# Editing a nanobody against a DUF2283 protein

The target is a DUF2283 domain-containing protein from a Chloroflexota bacterium: MMLIEYDPEADALYIRLTKDESGHGEVSHTRELDEQRRVDIGEADEVIGVEILWASQGFTLAGLPQRREIGEALNSLGTFASVS

The starting binder is a 124-residue nanobody: QVQLQESGGGLVQAGGSLRLSCAASGRTSRINMMGWFRQAPGKEREFVAAIIPISDQTYDADSVKGRFAISRDNAKNTVYLQMNSLKPEDTAVYYCAASRVITTDMSPEYFDYWGQGTQVTVSS

Computed backbone of the complex, before any changes:
């Protein structure tokens, strides 16, 4: 299950990649894919979440972990049209 | 802090219509989903409808699909629930709810803010 948060003041989208509400651990480090996209990684090298900056201006899903699941969630929720 | 205030509940005959309103105030920029739940006596709170403010995408529970419609007023931080073809089974306290997250799991646990509820009673 994915939980999606959008902060309109920052224009930042956060996609939490979790299978339940317990969460997975704390963020151990963050991998920057580019200036717009960051992936939070936990202590066991698991993906915690994805941050997209300037989300209203469009973004690509290329290279994201769980890319297909993220794309399906965004489409089903009717939020941010991303480039496939 | 977000406050939600419902209005529009009341007594109506079966087959009739009501429109509920929910006004949000406070730090509403953090609301990513708003919706309606209802709770009949002796039952658990159940999802009715939700809307995502940034896209106006809506979701309905199967039990109300085609009869209820959620909508939003962009200028006033207000959501509405238009309830048509009301049945006695729709009798419940209706709660406005809001969440900082967008999710397809319409469990009450994902909603951070709740109104105090408005009674809707549908007589036969």
């Amino acid at each position: 299950m994915m939980l999606i948060e959008y902060d309109p003041e920052a224009d930042a989208l956060y996609i939490r990649l979790t299978k339940d509400e317990s969460g997975h651990g704390e963020v151990s480090h963050t991998r920057e894919l580019d200036e717009q996209r960051r992936v939070d990684i936990g202590e066991a090298d698991e993906v915690i979440g994805v941050e997209i900056l300037w989300a209203s201006q469009g973004f690509t899903l290329a290279g994201l972990p769980q890319r297909r699941e993220i794309g399906e969630a965004l489409n089903s929720l009717g939020t941010f049209a991303s480039v496939s | 802090q977000v406050q939600l205030q419902e209005s529009g509940g009341g007594l109506v005959q079966a087959g009739g219509s009501l429109r509920l309103s929910c006004a949000a105030s406070g730090r509403t920029s953090r609301i990513n989903m708003m919706g309606w739940f209802r709770q009949a006596p002796g039952k658990e709170r159940e999802f009715v409808a939700a809307i995502i403010p940034i896209s106006d995408q809506t979701y309905d529970a199967d039990s109300v699909k085609g009869r209820f419609a959620i909508s939003r007023d962009n200028a006033k931080n207000t959501v509405y629930l238009q309830m048509n073809s009301l049945k006695p089974e729709d009798t419940a306290v209706y709660y406005c709810a809001a969440s900082r997250v967008i999710t397809t799991d319409m469990s009450p646990e994902y909603f951070d803010y709740w109104g105090q509820g408005t009674q809707v009673t549908v007589s036969s």

The site combines the target's N-terminal stretch, including the L3 to D7 strand, with helix residues S76 and L77 and the loop from G78 to F80. The binder's CDR1 and CDR3 meet the strand, while CDR2 gathers around L77. Numbering is sequential along each chain, not by an antibody scheme.

Every structure and outcome here is computed, not measured. Each step edits the baseline, the best binder so far.

## Step 1: I54F+I102M

What does I54F+I102M do to binding?

Result: It greatly strengthens predicted binding, and becomes the baseline.

In CDR3, M102 keeps the backbone hydrogen bond to target I4 and the packing on I4 and L77, and adds T79. Its flexible, unbranched chain may help it span the site. In CDR2, F54 keeps target Y6 but loses T79 and F80. Neither edit is tested alone.

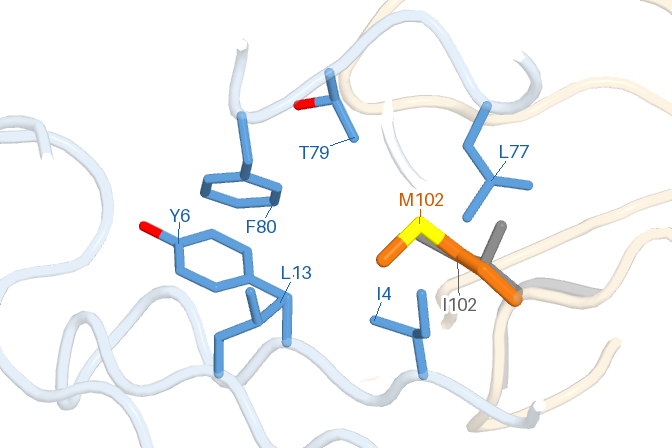
I102M beside target I4, L77 and T79, with the old side chain gray, the new one orange and target residues blue. These views use one predicted model apiece and draw its polar contacts as dashes; some don't hold up in repeat predictions, and the text doesn't count them.

## Step 2: R30G+S55Y

After R30G+S55Y, how well does the nanobody bind?

Result: Less well, the prediction says.

Glycine removes CDR1's salt bridges to target E5 and D7. In CDR2, Y55 packs on target T79 and F80 but loses serine's hydrogen bond to the L77 backbone. Either polar loss could outweigh the new packing.

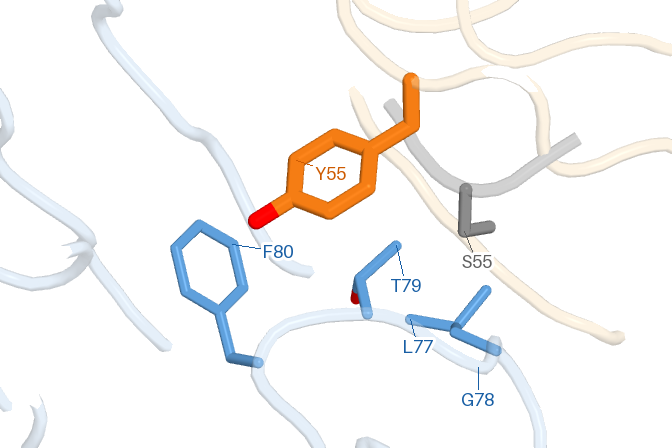
S55Y beside target L77 through F80.

## Step 3: M102V+T103S

Where does M102V+T103S land relative to the baseline?

Result: Below it in predicted binding.

V102 keeps its backbone bond but packs only on target L77, losing I4 and T79. S103 gives up threonine's hydrogen bond to the target M2 backbone and only grazes L3. The smaller side chains probably leave this surface underfilled.

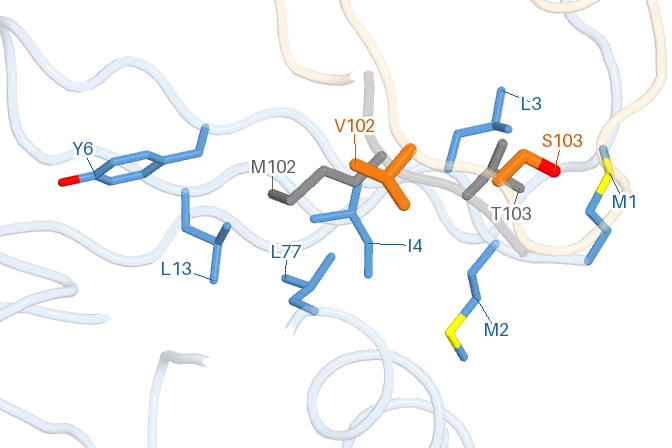
M102V+T103S near target M2, L3, I4 and L77.

## Step 4: N32D+V101L

Does N32D+V101L retain, exceed or fall short of the baseline's binding?

Result: It is predicted to fall far short.

No reliable bound structure emerges. CDR1's N32 had packed on target Y6 and hydrogen-bonded to its backbone, while CDR3's V101 rested on L3. Aspartate lacks asparagine's donor group and brings negative charge toward an acidic strand, though the larger leucine could also contribute.

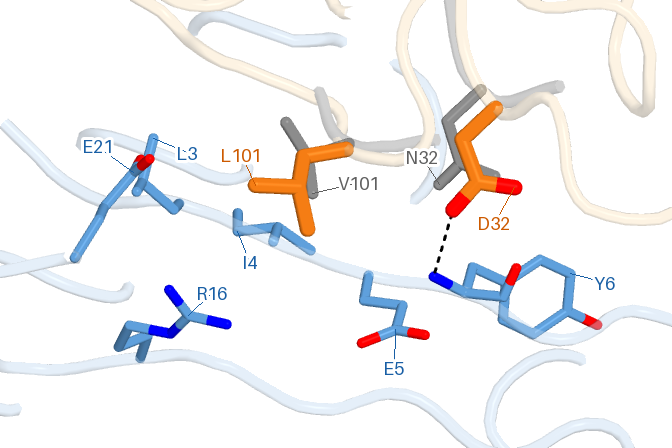
N32D+V101L with target L3, E5 and Y6.

## Step 5: F54Y+Y59D+Y110D

How does F54Y+Y59D+Y110D affect the favourability of binding?

Result: It drops sharply in the model.

Y54 keeps target Y6 and adds P8, but CDR2's D59 loses the hydrogen bond to the target S76 backbone. In CDR3, D110 abandons target M1 and L3 and sits near E21, a like charge. Lost packing and repulsion plausibly both cost.

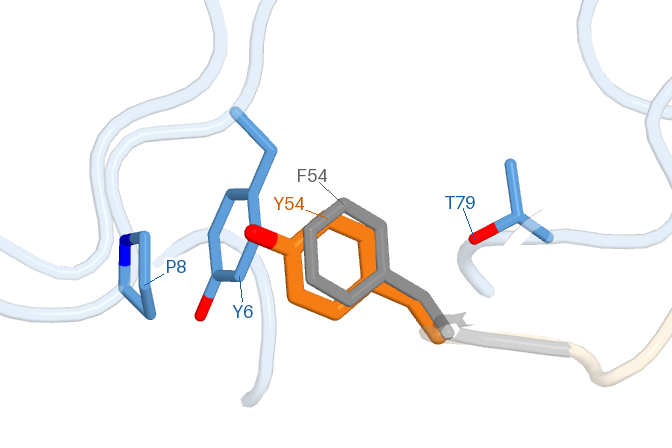
F54Y beside target Y6, P8 and T79.

## Step 6: P53V+F54R+Q57T

What consequence does P53V+F54R+Q57T have for binding?

Result: Predicted binding becomes stronger, making this the baseline.

R54 keeps target Y6, adds packing on T79 and F80, and hydrogen-bonds to T79. Arginine's long stem and polar tip seem suited to this mixed surface. T57 trades packing on target L77 for a bond to its backbone. Binder position 53 makes no steady contact before or after, and the credit cannot be divided.

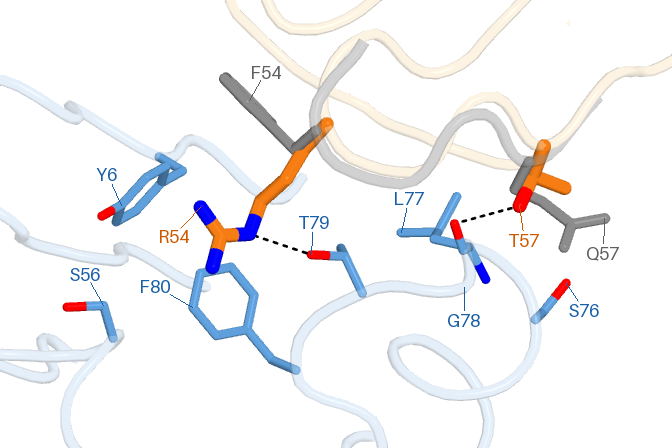
F54R+Q57T near target Y6, L77, T79 and F80.

## Step 7: R54I+M102I

What happens to binding when R54I+M102I restores both starting isoleucines?

Result: Predicted binding weakens greatly.

I54 loses target F80 and the T79 hydrogen bond. I102 keeps its backbone bond but packs only on target L77, and neighbouring T103 loses its bond to target M2. Shorter, branched side chains appear to cover less of the site.

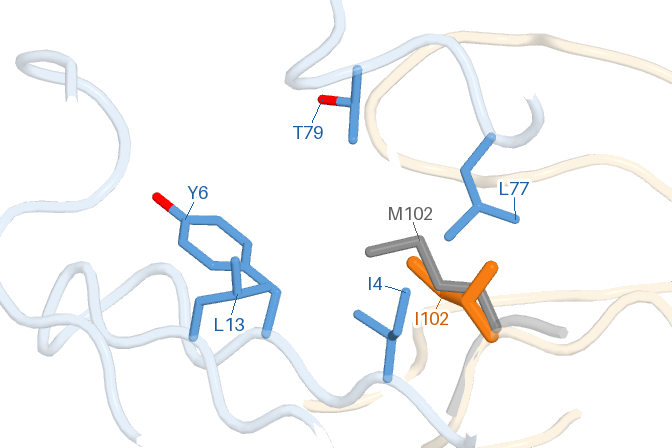
M102I with target I4, L77 and T79.

## Step 8: R54W+T57Y

How well does the nanobody bind after R54W+T57Y?

Result: Probably about as well as before, so the baseline stays.

W54 packs on target Y6 and P8, leaving T79 and F80. Y57 spreads over target S76, L77 and G78. Both positions lose a hydrogen bond, which broad aromatic packing may offset.

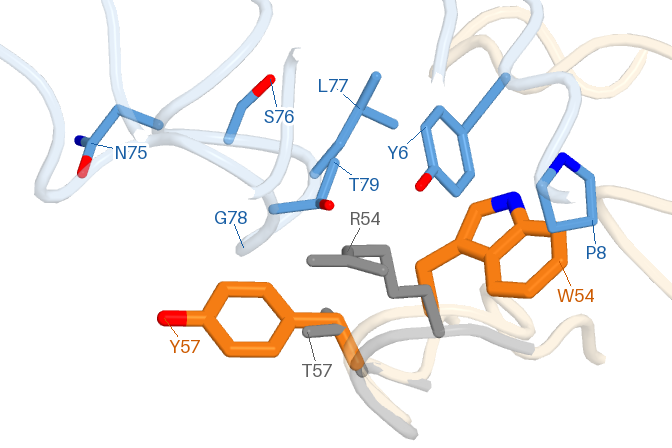
R54W+T57Y near target Y6, P8 and S76 through G78.

## Step 9: N32S+R54A+S55T

Where does N32S+R54A+S55T stand against the baseline?

Result: Far below it in predicted binding.

The model finds no convincing placement, so the new contacts are unknown. The original residues hydrogen-bonded to target Y6, T79 and L77 respectively. Shortening binder positions 32 and 54 together may leave Y6 poorly covered.

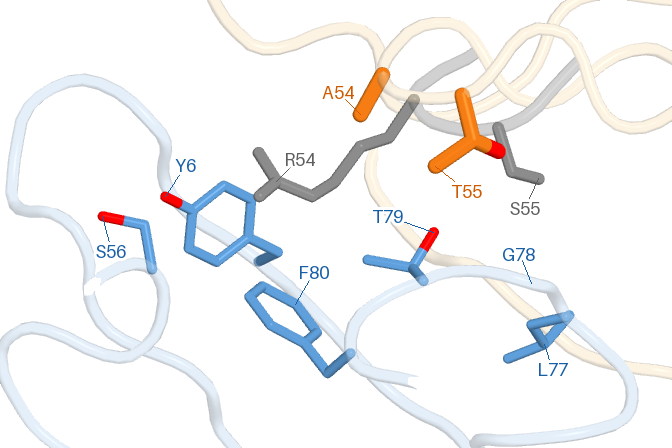
R54A+S55T with target Y6, L77, T79 and F80.

## Step 10: S29V+I52M

Does S29V+I52M match, beat or trail the baseline?

Result: It trails in predicted binding.

CDR1's V29 packs on target P8 and E9, which serine only brushed. CDR2's M52 packs on target L77, as isoleucine did. Binder R54 shifts from target F80 to P8, but the contacts offer no clear explanation.

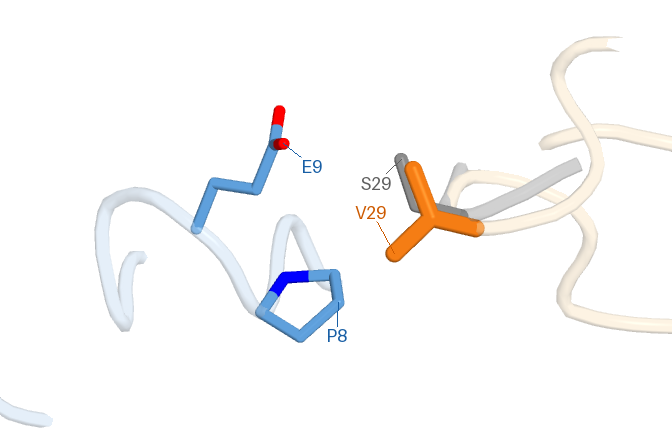
S29V beside target P8 and E9.

## Step 11: N32F+T103W

How favourable is binding with N32F+T103W?

Result: Much less favourable, by prediction.

No dependable complex is found. Both edits put bulky rings where small polar residues bonded to the target backbone, at Y6 and M2. Crowding and lost hydrogen bonds are plausible causes.

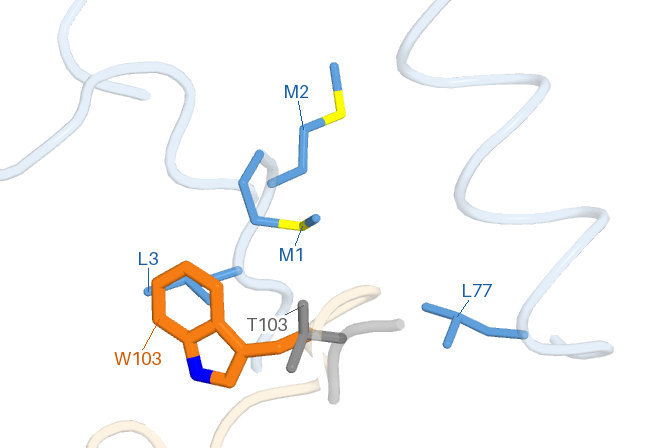
T103W, laid onto the earlier design's pose, near target M2 and L3.

## Step 12: I52L+Y59I

What follows for binding from I52L+Y59I?

Result: Predicted binding becomes much weaker.

L52 still packs on target L77, but I59 loses the bond to target S76 and gains no steady contact. Binder M102 also leaves target L77, and R54 moves from F80 to P8, suggesting a wider disturbance of the fit.

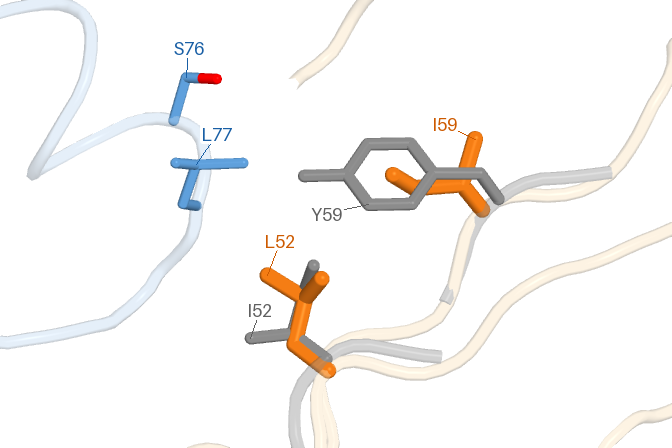
I52L+Y59I beside target S76 and L77.

## Step 13: T104V+E109I

What effect does T104V+E109I have on binding?

Result: Predicted binding holds steady, and the baseline stays.

Both CDR3 positions are peripheral. V104 skims target S76 and L77 much as threonine did, and I109, previously without a steady contact, just brushes target E21. Added hydrophobicity probably has little to bury against here.

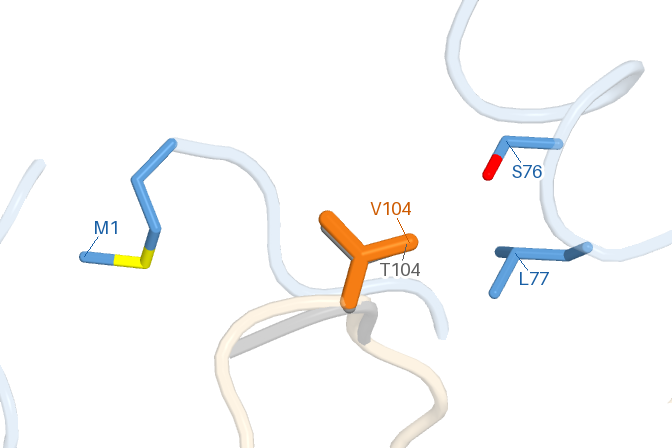
T104V near target M1, S76 and L77.

## Step 14: D56G+Y59F

With D56G+Y59F, how well does the nanobody bind?

Result: Probably better than before, and it becomes the baseline.

Without tyrosine's hydroxyl, F59 exchanges the bond to target S76 for packing on L77. Since aspartate and isoleucine made no steady contact here, the ring may matter more than the bond. Binder position 56 has no steady contact either way, though glycine could help by easing CDR2's turn or removing charge.

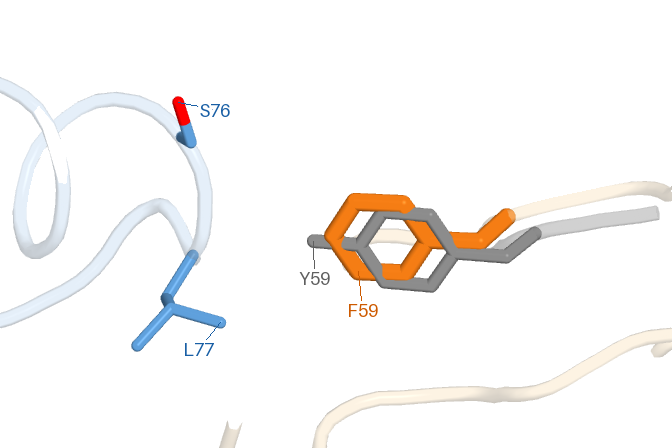
Y59F beside target S76 and L77.

## Step 15: I52M+M102L

Where does I52M+M102L land against the baseline?

Result: Far below it in predicted binding.

No credible pose emerges. Both original side chains packed on target L77, and M102 also reached I4 and T79. M52 still allowed a pose in step 10, so suspicion falls on branched L102 or the combination.

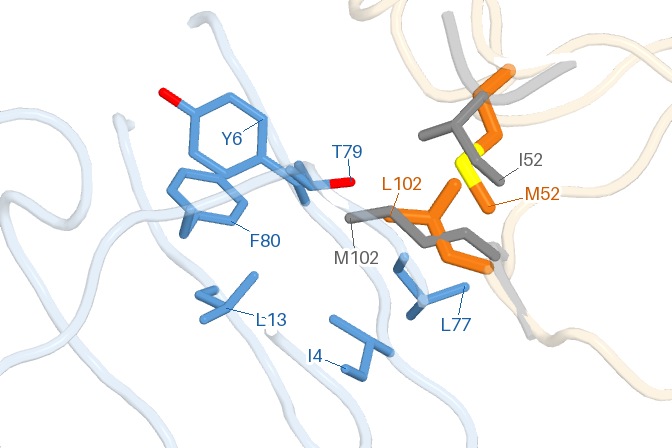
I52M+M102L with target I4, L77 and T79.

## Step 16: S29N+I52S+T103A

Does S29N+I52S+T103A keep, improve on or fall short of the baseline's binding?

Result: It falls far short in the prediction.

N29 preserves the hydrogen bond to target E9 that serine makes in this baseline. However, S52 hardly reaches target L77, and A103 loses the M2 bond and most L3 contact. Binder R54 also loses its T79 bond and F80 packing. The two smaller side chains likely loosen the interface.

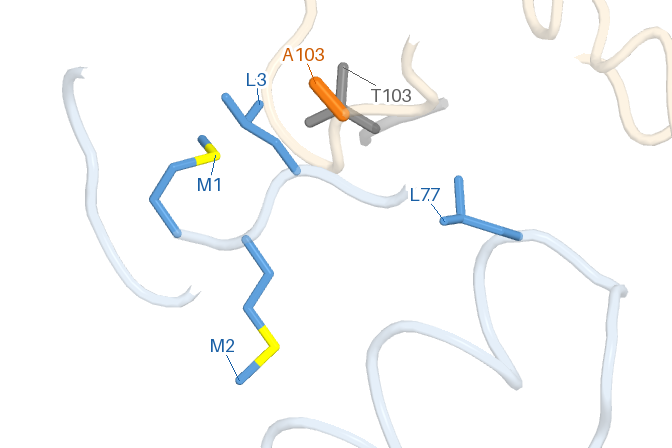
T103A near target M2, L3 and L77.

## The best design

The step 14 design is the best overall, with a confidently modelled interface and far better predicted binding than the start. It carries P53V+I54R+D56G+Q57T+Y59F+I102M.

Final sequence: QVQLQESGGGLVQAGGSLRLSCAASGRTSRINMMGWFRQAPGKEREFVAAIIVRSGTTFDADSVKGRFAISRDNAKNTVYLQMNSLKPEDTAVYYCAASRVMTTDMSPEYFDYWGQGTQVTVSS

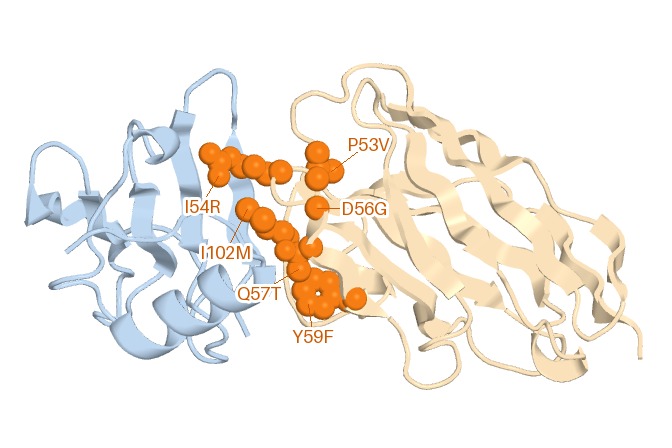
The whole final complex, with the target pale blue, the binder pale orange and side chains that differ from the start as orange spheres.

## What this target wants

Edits always came in groups, so single-position preferences remain inferences.

Along the target's N-terminal stretch, the predictions favor binder R30 against acidic E5 and D7, N32 bonding to Y6, and T103 bonding to M2, with V101 and Y110 covering L3. Every variant that replaces N32 loses its reliable pose. At binder position 102, they favor unbranched methionine, which pairs with target I4 through its backbone while reaching L77 and T79.

Around target L77, they favor hydrophobic I52 and aromatic F59, with small polar S55 and T57 bonding to the backbone. Binder position 54 suits a large residue against target Y6, with arginine in the best design and tryptophan plus Y57 about level.

The predictions argue against replacing binder N32 or I52, shrinking or branching residue 102, resizing T103, losing the ring at 59, or placing negative charge near the target's acidic residues.